# Reading the interface of a minibinder against enhancer of rudimentary homolog

The target is enhancer of rudimentary homolog: MSHTILLVQFSDRKDSRTYIDYESLPLALDGVCQLYEQALKATNPQLKNITYDVNDLFSYIDSLRDMCALVQDRQSNCYIPRDKQWIKDQAFKHLKKQAHV

The starting design is a 94-residue minibinder: NPMIGQASGDANAANVARYREPIRNFGRELARRGMDPEIARQVAEALIELLARLLAESEWQSEAFFRIAEPQMALARSPRRGREHLREIRRELQ

Computed backbone of the complex, before any changes:
Amino acid sequence: MSHTILLVQFSDRKDSRTYIDYESLPLALDGVCQLYEQALKATNPQLKNITYDVNDLFSYIDSLRDMCALVQDRQSNCYIPRDKQWIKDQAFKHLKKQAHV
Amino acid sequence: NPMIGQASGDANAANVARYREPIRNFGRELARRGMDPEIARQVAEALIELLARLLAESEWQSEAFFRIAEPQMALARSPRRGREHLREIRRELQ
Repeated sequence: MSHTILLVQFSDRKDSRTYIDYESLPLALDGVCQLYEQALKATNPQLKNITYDVNDLFSYIDSLRDMCALVQDRQSNCYIPRDKQWIKDQAFKHLKKQAHV
Repeated sequence: NPMIGQASGDANAANVARYREPIRNFGRELARRGMDPEIARQVAEALIELLARLLAESEWQSEAFFRIAEPQMALARSPRRGREHLREIRRELQ
């Protein structure tokens, strides 16, 4: 398992910066999806079930002022920085696996 | 998912202690990727000092982690420019 630090800045304000620890990359990718799902619920509070296209998730990620991940490499025990595009690619793979269960 | 708490003396010390060895290992990884080993060692120590400084001057821990991620990405992209990167990190420390 790869401890992952997700860094998100939601807006231009520096106090919108957050950092969230996850015990694994799959959990961090769940966290990315949950950020979008929480934003959808805030805009549509009457919705009980939220569904979205992966392209809508990508547009949400692109709308964030900044996002990156520090992903622990287990062999070297260091954190490798990953940008938005890498996170989008991993989130796509993550969602594909969940859809083909 | 928990939000990042406010920076504090105890939390800052815990974060520096937690990430000191991983940052030193990142320096060794940079050396494996072509950075001069002594420069890579100095880069790692400078990054540890920068993390401590950023935690101390930031209101929120997230500010420090965002700012430390930026030089780490630059280092990972161009490890052979170690002296240039070290100079930049040290400039920020002054």

The structures and binding effects here all come from prediction, so they are informed guesses rather than measurements.

The binder lays two helices across the target's strands. On helix 1, Tyr19 and Pro22 meet target Tyr79, Asn25 hydrogen-bonds to the backbone of target Ser76 and Asn77, and Phe26 rests on target Cys78. Helix 3 runs from Ser62 and Phe66, beside target Arg17, to Met73 and Arg77, beside target Pro81 and Asp83. All mutations are in the binder, and target residues are identified as such.

## 1. Positions 15 and 60

Changing asparagine 15 to leucine and tryptophan 60 to glutamine is predicted to enhance affinity. Position 15, on helix 1, holds no lasting contact before or after, and Gln60, in a loop, only grazes target Arg17. The benefit may be indirect: Glu63 gains a salt bridge to target Arg17 and Phe65 reaches target Ile5, although Ile4 leaves target Thr18. This candidate becomes the current lead.

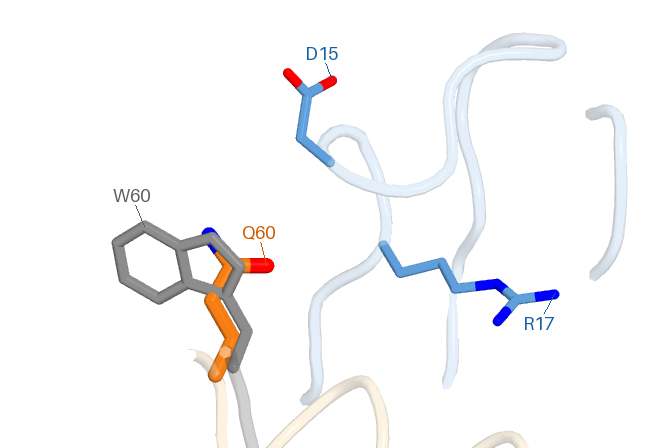
Tryptophan 60 to glutamine near target Asp15 and Arg17, with the old side chain gray, the new one orange and target residues blue. Here and below, any dashes link polar atoms that lie close in one sampled model; the text follows the consensus of the predictions, so the two can differ.

## 2. Positions 18 and 26

Consider arginine 18 to glutamine with phenylalanine 26 to arginine, which is expected to worsen binding greatly. In the lead, these helix 1 residues make only glancing contacts, Arg18 with target His3 and Phe26 with target Cys78, Tyr79 and Pro81. The candidate cannot be placed reliably. A charge may suit that largely nonpolar patch poorly, but either mutation could be responsible.

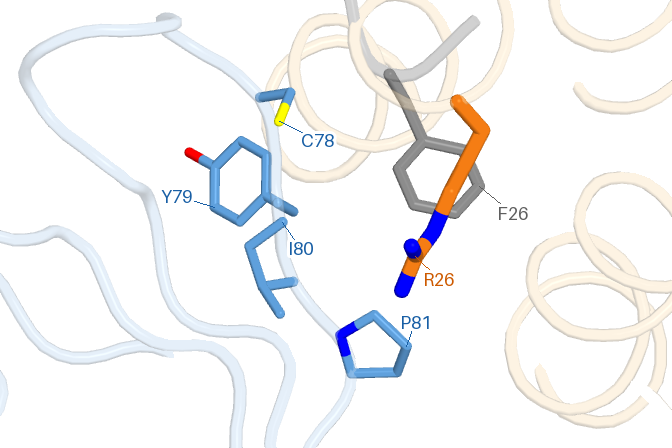
Phenylalanine 26 to arginine, overlaid on the lead's pose, with target Cys78, Tyr79, Ile80 and Pro81.

## 3. Positions 22 and 66

Relative to the current lead, proline 22 to alanine with phenylalanine 66 to methionine is predicted to bind far worse. Pro22 sits on target Tyr79, while Phe66 spans target Leu7, Val8, Gln9, Arg17 and Asp66. No convincing complex emerges, perhaps because a flexible methionine replaces that broad ring poorly, though the proline is lost too.

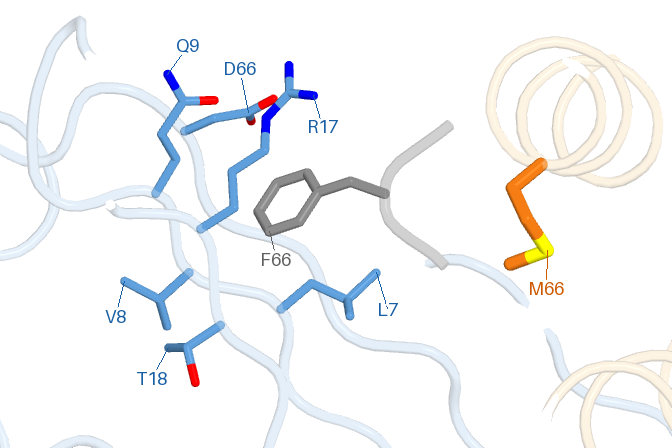
Phenylalanine 66 to methionine, overlaid on the lead's pose, with target Leu7, Val8, Gln9, Arg17 and Asp66.

## 4. Positions 29, 33 and 76

The computed result for glutamate 29 to arginine, arginine 33 to isoleucine and alanine 76 to leucine is a large loss. Glu29 and Arg33 on helix 1 just brush target Cys78 and Ile80, respectively, and Ala76 on helix 3 lies against target Pro81. Leucine might crowd that proline, but there is no dependable pose to check.

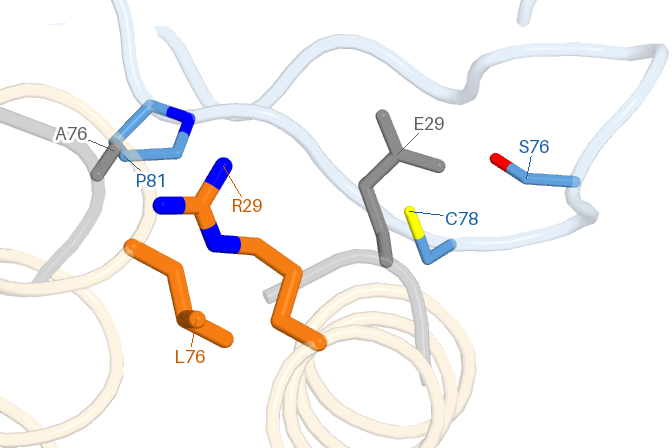
Glutamate 29 to arginine and alanine 76 to leucine, overlaid on the lead's pose, with target Ser76, Cys78 and Pro81.

## 5. Positions 19, 66 and 76

Tyrosine 19 to glutamate, phenylalanine 66 to glycine and alanine 76 to isoleucine appear to impair modelled binding severely. They remove one ring from target Ile5 and Tyr79 and another from the patch around target Leu7, while adding bulk beside target Pro81. Glycine also tends to loosen helices. Any of these could explain why the binder finds no clear seat.

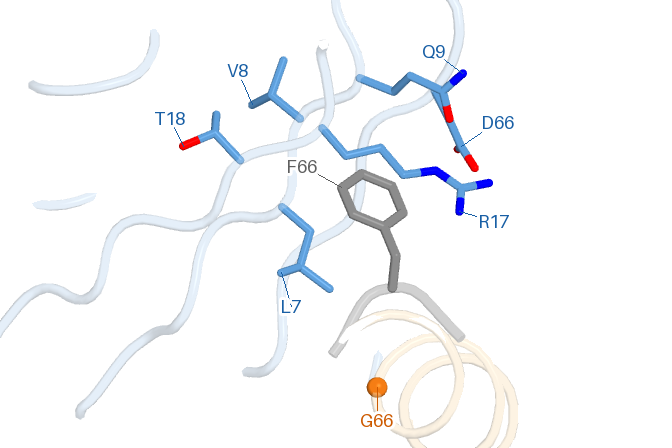
Phenylalanine 66 to glycine, overlaid on the lead's pose, with target Leu7, Val8, Gln9, Arg17 and Asp66.

## 6. Positions 18 and 67

Changing arginine 18 to glycine and arginine 67 to valine is predicted to reduce affinity sharply. The arginines only skim target His3 and Arg17, respectively, so contacts do not explain why the pose becomes uncertain. Both replacements are poorer helix formers, which may matter more.

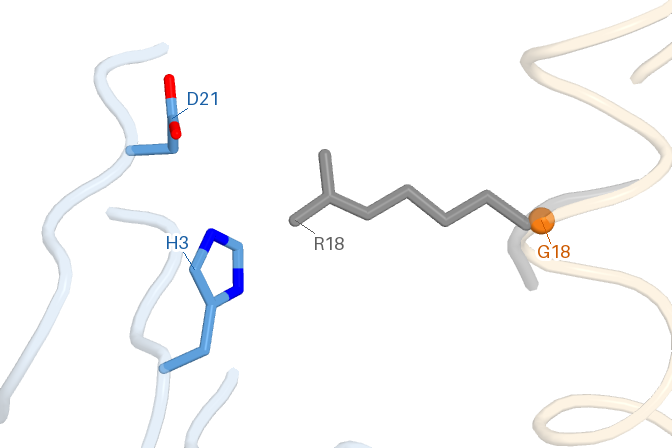
Arginine 18 to glycine near target His3 and Asp21.

## 7. Positions 63, 65 and 76

Take glutamate 63 to lysine, phenylalanine 65 to isoleucine and alanine 76 to serine, which together are expected to weaken binding badly. Along the lead's helix 3, Glu63 pairs with target Arg17, Phe65 covers target Ile5 and Tyr19, and Ala76 meets target Pro81. Reversing a charge beside arginine and removing a ring are both plausible costs, but the candidate has no trustworthy placement.

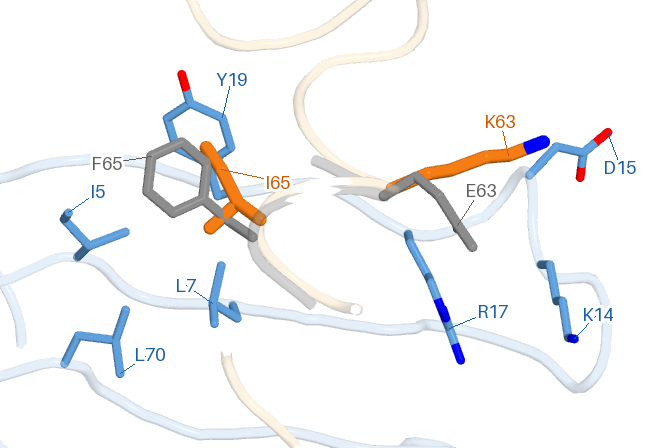
Phenylalanine 65 to isoleucine and glutamate 63 to lysine, with target Ile5, Leu7, Arg17 and Tyr19.

## 8. Positions 25 and 62

Against the current lead, asparagine 25 to threonine with serine 62 to valine is modelled as binding much worse. Both original residues hydrogen-bond to target backbone, Asn25 at target Ser76 and Asn77, and Ser62 at target Arg17. Threonine has less reach than asparagine and valine has no hydroxyl, which may be why no reliable complex forms.

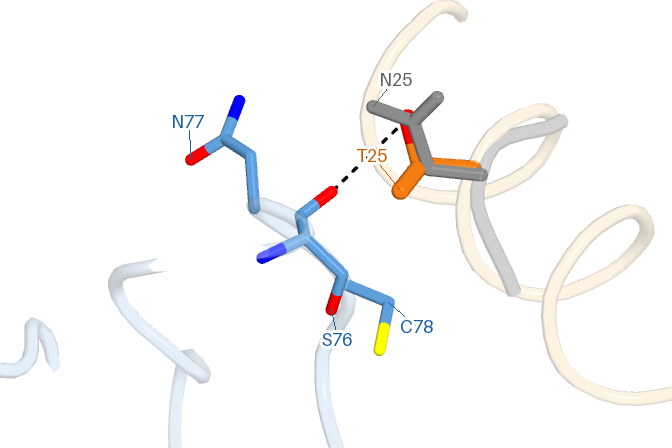
Asparagine 25 to threonine beside target Ser76, Asn77 and Cys78.

## 9. Positions 3 and 71

The binding prediction for methionine 3 to arginine with proline 71 to isoleucine is a gain. Neither position holds a lasting target contact, before or after. Ser62 adds packing against target Arg17, but several contacts go, including the Glu63 salt bridge, so the interface offers little explanation. Removing a proline from within helix 3 may steady it. Both mutations are carried forward.

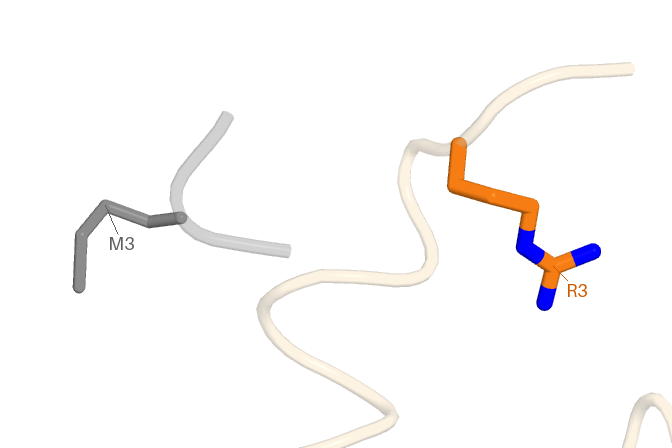
Methionine 3 to arginine, with the old binder overlaid on the new pose and no target residue near enough to draw.

## 10. Positions 25, 62 and 65

Asparagine 25 to glutamate, serine 62 to methionine and phenylalanine 65 to aspartate appear to damage predicted binding heavily. Both side chains that bond to target backbone are replaced, and a carboxylate takes the place of a ring lying on target Leu7 and Tyr19. Each looks costly, and the uncertain pose cannot tell them apart.

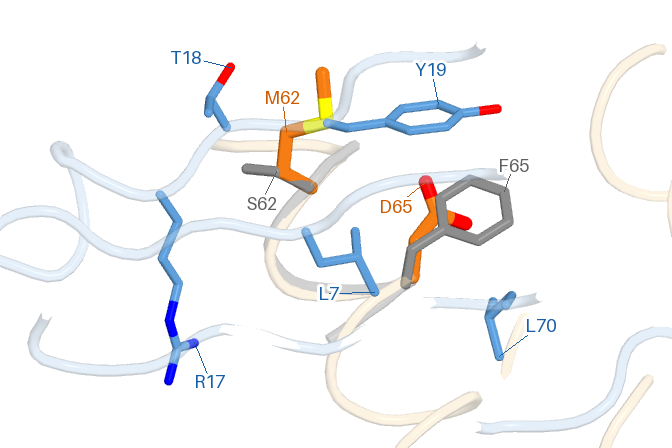
Serine 62 to methionine and phenylalanine 65 to aspartate, overlaid on the lead's pose, with target Leu7, Arg17, Thr18 and Tyr19.

## 11. Positions 26 and 73

Changing phenylalanine 26 to leucine and methionine 73 to glycine greatly lowers predicted affinity. Phe26 lies on target Cys78 and Pro81, whereas leucine merely grazes the cysteine. Met73 covers target Pro81 and Asp83, whereas glycine hardly reaches the proline. Arg77 also loses its salt bridge to target Asp83. Both helices seem to lose their grip around the same target strand.

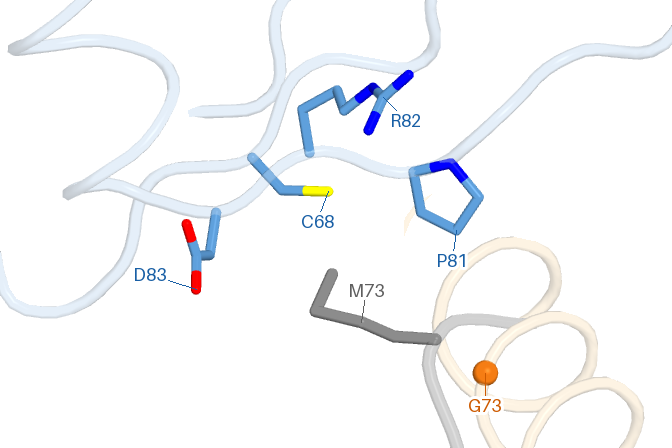
Methionine 73 to glycine with target Cys68, Pro81, Arg82 and Asp83.

## 12. Positions 19, 22 and 24

Consider tyrosine 19 to phenylalanine, proline 22 to alanine and arginine 24 to glutamate, which are expected to worsen binding. Phe19 keeps target Tyr79 but trades target Ile5 for Leu70. Ala22 keeps target Tyr79 and adds Cys78, while position 24 stays off the interface. Leu15 gains packing, yet Asn25 loses its bond to target Ser76, suggesting that helix 1 settles less favorably.

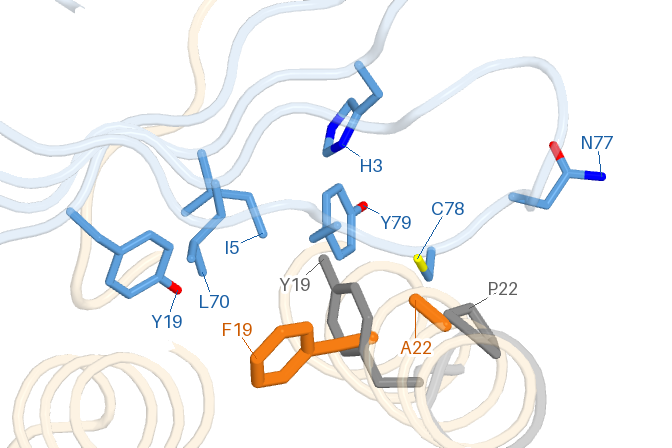
Tyrosine 19 to phenylalanine and proline 22 to alanine, with target Ile5, Leu70, Cys78 and Tyr79.

## 13. Positions 26 and 62

Compared with the current lead, phenylalanine 26 to isoleucine with serine 62 to asparagine is predicted to bind far worse. Asn62 keeps the backbone bond to target Arg17 but no longer packs against it or target Thr18. Ile26 loses target Pro81 and only brushes target Cys78. The Arg77 salt bridge and the Asn25 bond to target Ser76 also go. The resemblance to Leu26 suggests that the ring matters, though neither candidate isolates it.

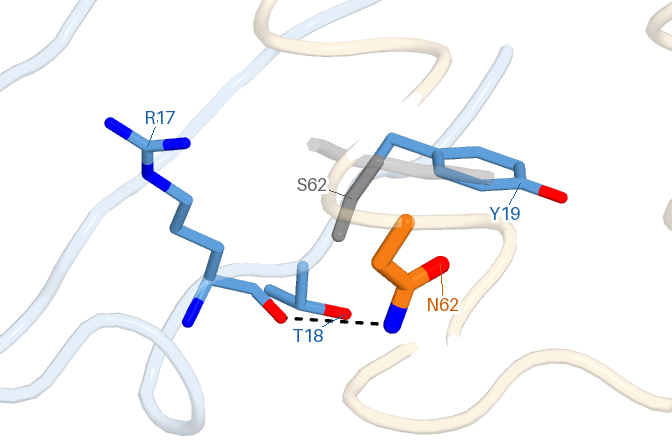
Serine 62 to asparagine beside target Arg17, Thr18 and Tyr19.

## 14. Positions 19 and 60

For tyrosine 19 to lysine with glutamine 60 to arginine, the computed outcome is a steep loss. Tyr19 rests on target Ile5 and Tyr79, and Gln60 lightly touches target Asp15 and Arg17. The candidate has no well-defined pose. Putting a charge on the tyrosine's hydrophobic seat seems the likelier cause.

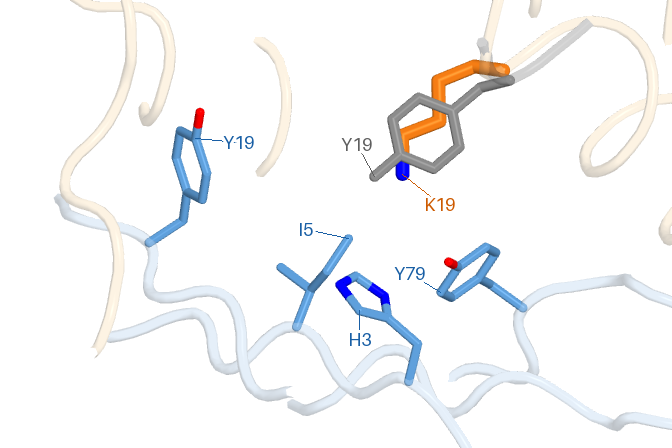
Tyrosine 19 to lysine with target His3, Ile5, Tyr19 and Tyr79.

## 15. Positions 69 and 73

Alanine 69 to tyrosine with methionine 73 to valine appears to leave predicted binding about the same. On helix 3, Ala69 meets only target Leu70, while tyrosine also reaches target Leu7, Cys68, Ala69, Pro81 and Arg82. Val73 keeps target Pro81 but loses target Asp83, as does Arg77. Gains and losses may cancel, and the lead is unchanged.

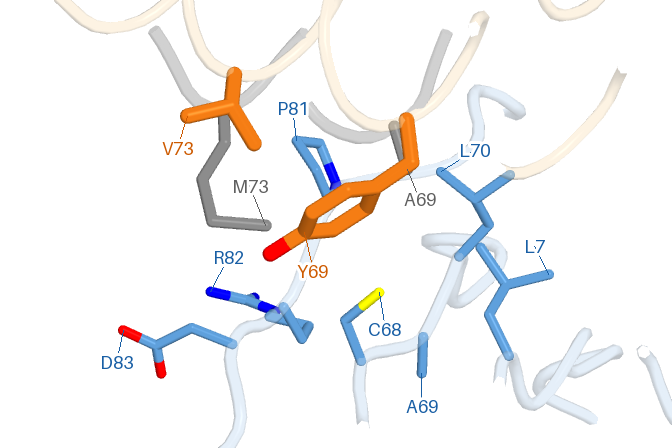
Alanine 69 to tyrosine and methionine 73 to valine, with target Leu7, Cys68, Leu70, Pro81 and Asp83.

## 16. Positions 19 and 66

Changing tyrosine 19 to phenylalanine and phenylalanine 66 to glutamate is predicted to be roughly neutral for affinity. The binder sits differently, however. Glu66 lies against target Pro81, away from the old ring's patch, and Phe19 adds target Leu70 to target Ile5 and Tyr79. This therefore says little about whether the original site accepts a charge. Neither mutation is kept.

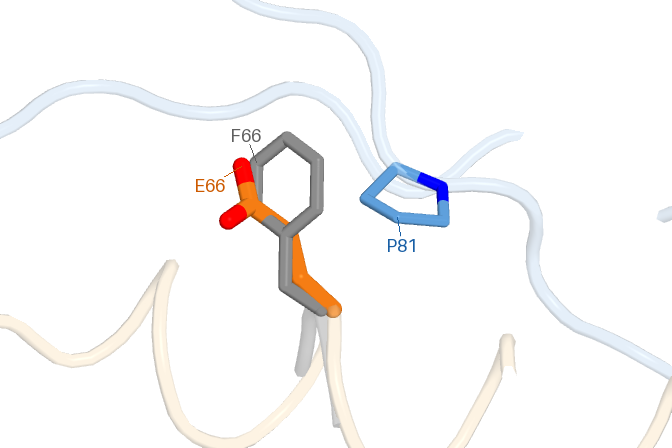
Phenylalanine 66 to glutamate near target Pro81, with the old binder overlaid on the new pose.

## 17. Positions 18, 61 and 65

Take arginine 18 to lysine, glutamine 61 to isoleucine and phenylalanine 65 to tyrosine, which together are expected to improve binding. Lys18 gives up only marginal contacts. Ile61 stays on target Tyr19 with a more hydrophobic side chain, and Tyr65 adds target Ile5 to target Leu7 and Tyr19. Glu63 regains its salt bridge, though Ser62 leaves target Tyr19. The start of helix 3 may fit better, and all three mutations enter the lead.

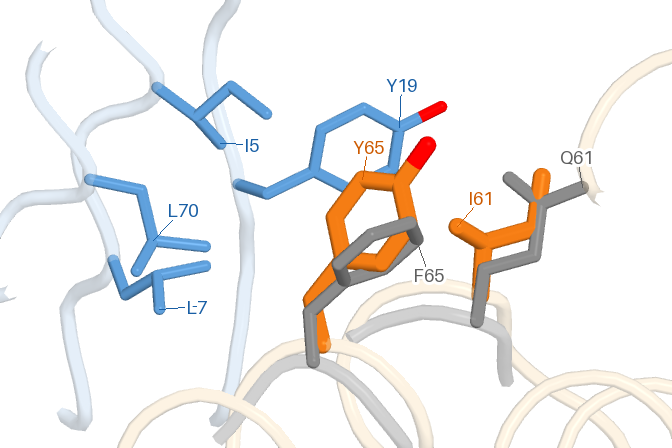
Phenylalanine 65 to tyrosine and glutamine 61 to isoleucine, with target Ile5, Leu7, Tyr19 and Leu70.

## 18. Positions 65 and 73

Relative to the current lead, tyrosine 65 to phenylalanine with methionine 73 to valine is predicted to bind much worse. Phe65 keeps the same three partners, but Val73 loses target Asp83, Phe26 leaves target Pro81 and the Glu63 salt bridge breaks. Valine may be too short without the Tyr69 that accompanies it in candidate 15, although the missing hydroxyl could contribute.

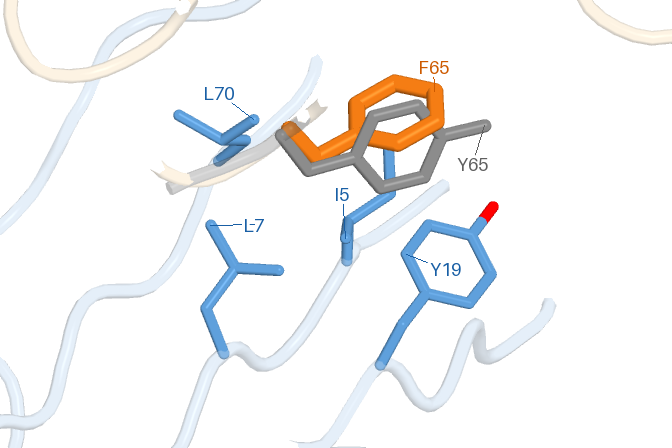
Tyrosine 65 to phenylalanine with target Ile5, Leu7, Tyr19 and Leu70.

## What the target wants

The best design is candidate 17, which also carries the mutations of candidates 1 and 9. Its interface is confidently modelled, and it is predicted to bind far better than the start.

Its sequence is: NPRIGQASGDANAALVAKYREPIRNFGRELARRGMDPEIARQVAEALIELLARLLAESEQISEAYFRIAEIQMALARSPRRGREHLREIRRELQ

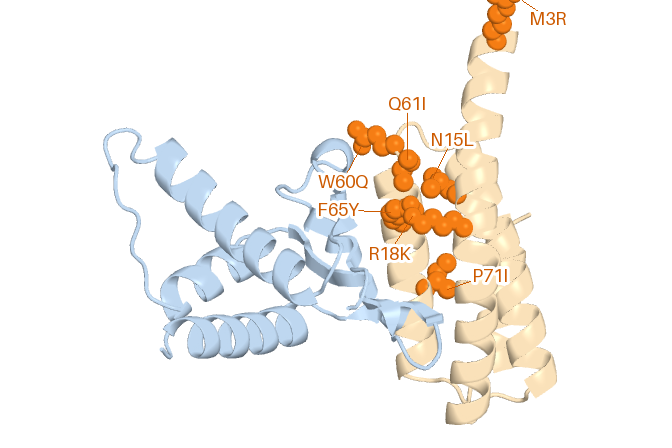
The final complex, with the target pale blue, the binder pale orange and side chains that differ from the start as orange spheres.

The predictions favor aromatic and hydrophobic cover across the target's strands. Helix 1 places Tyr19 and Pro22 on target Tyr79, and Phe26 on target Cys78 and Pro81. Helix 3 places Ile61 and Tyr65 on target Tyr19, Phe66 between target Leu7 and Arg17, and the long Met73 over target Pro81 and Asp83.

They also favor small polar side chains, Asn25 and Ser62, bonded to exposed target backbone, with Glu63 and Arg77 opposite target Arg17 and Asp83. Away from the interface, a helix 3 without its internal proline may help.

In this pose, the predictions argue against charges at binder positions 19, 26 and 65, giving up the ring at 26 or 66, enlarging Ser62 or Ala76, and shortening Met73 without packing to compensate. Since every candidate combines mutations, each of these preferences remains an inference.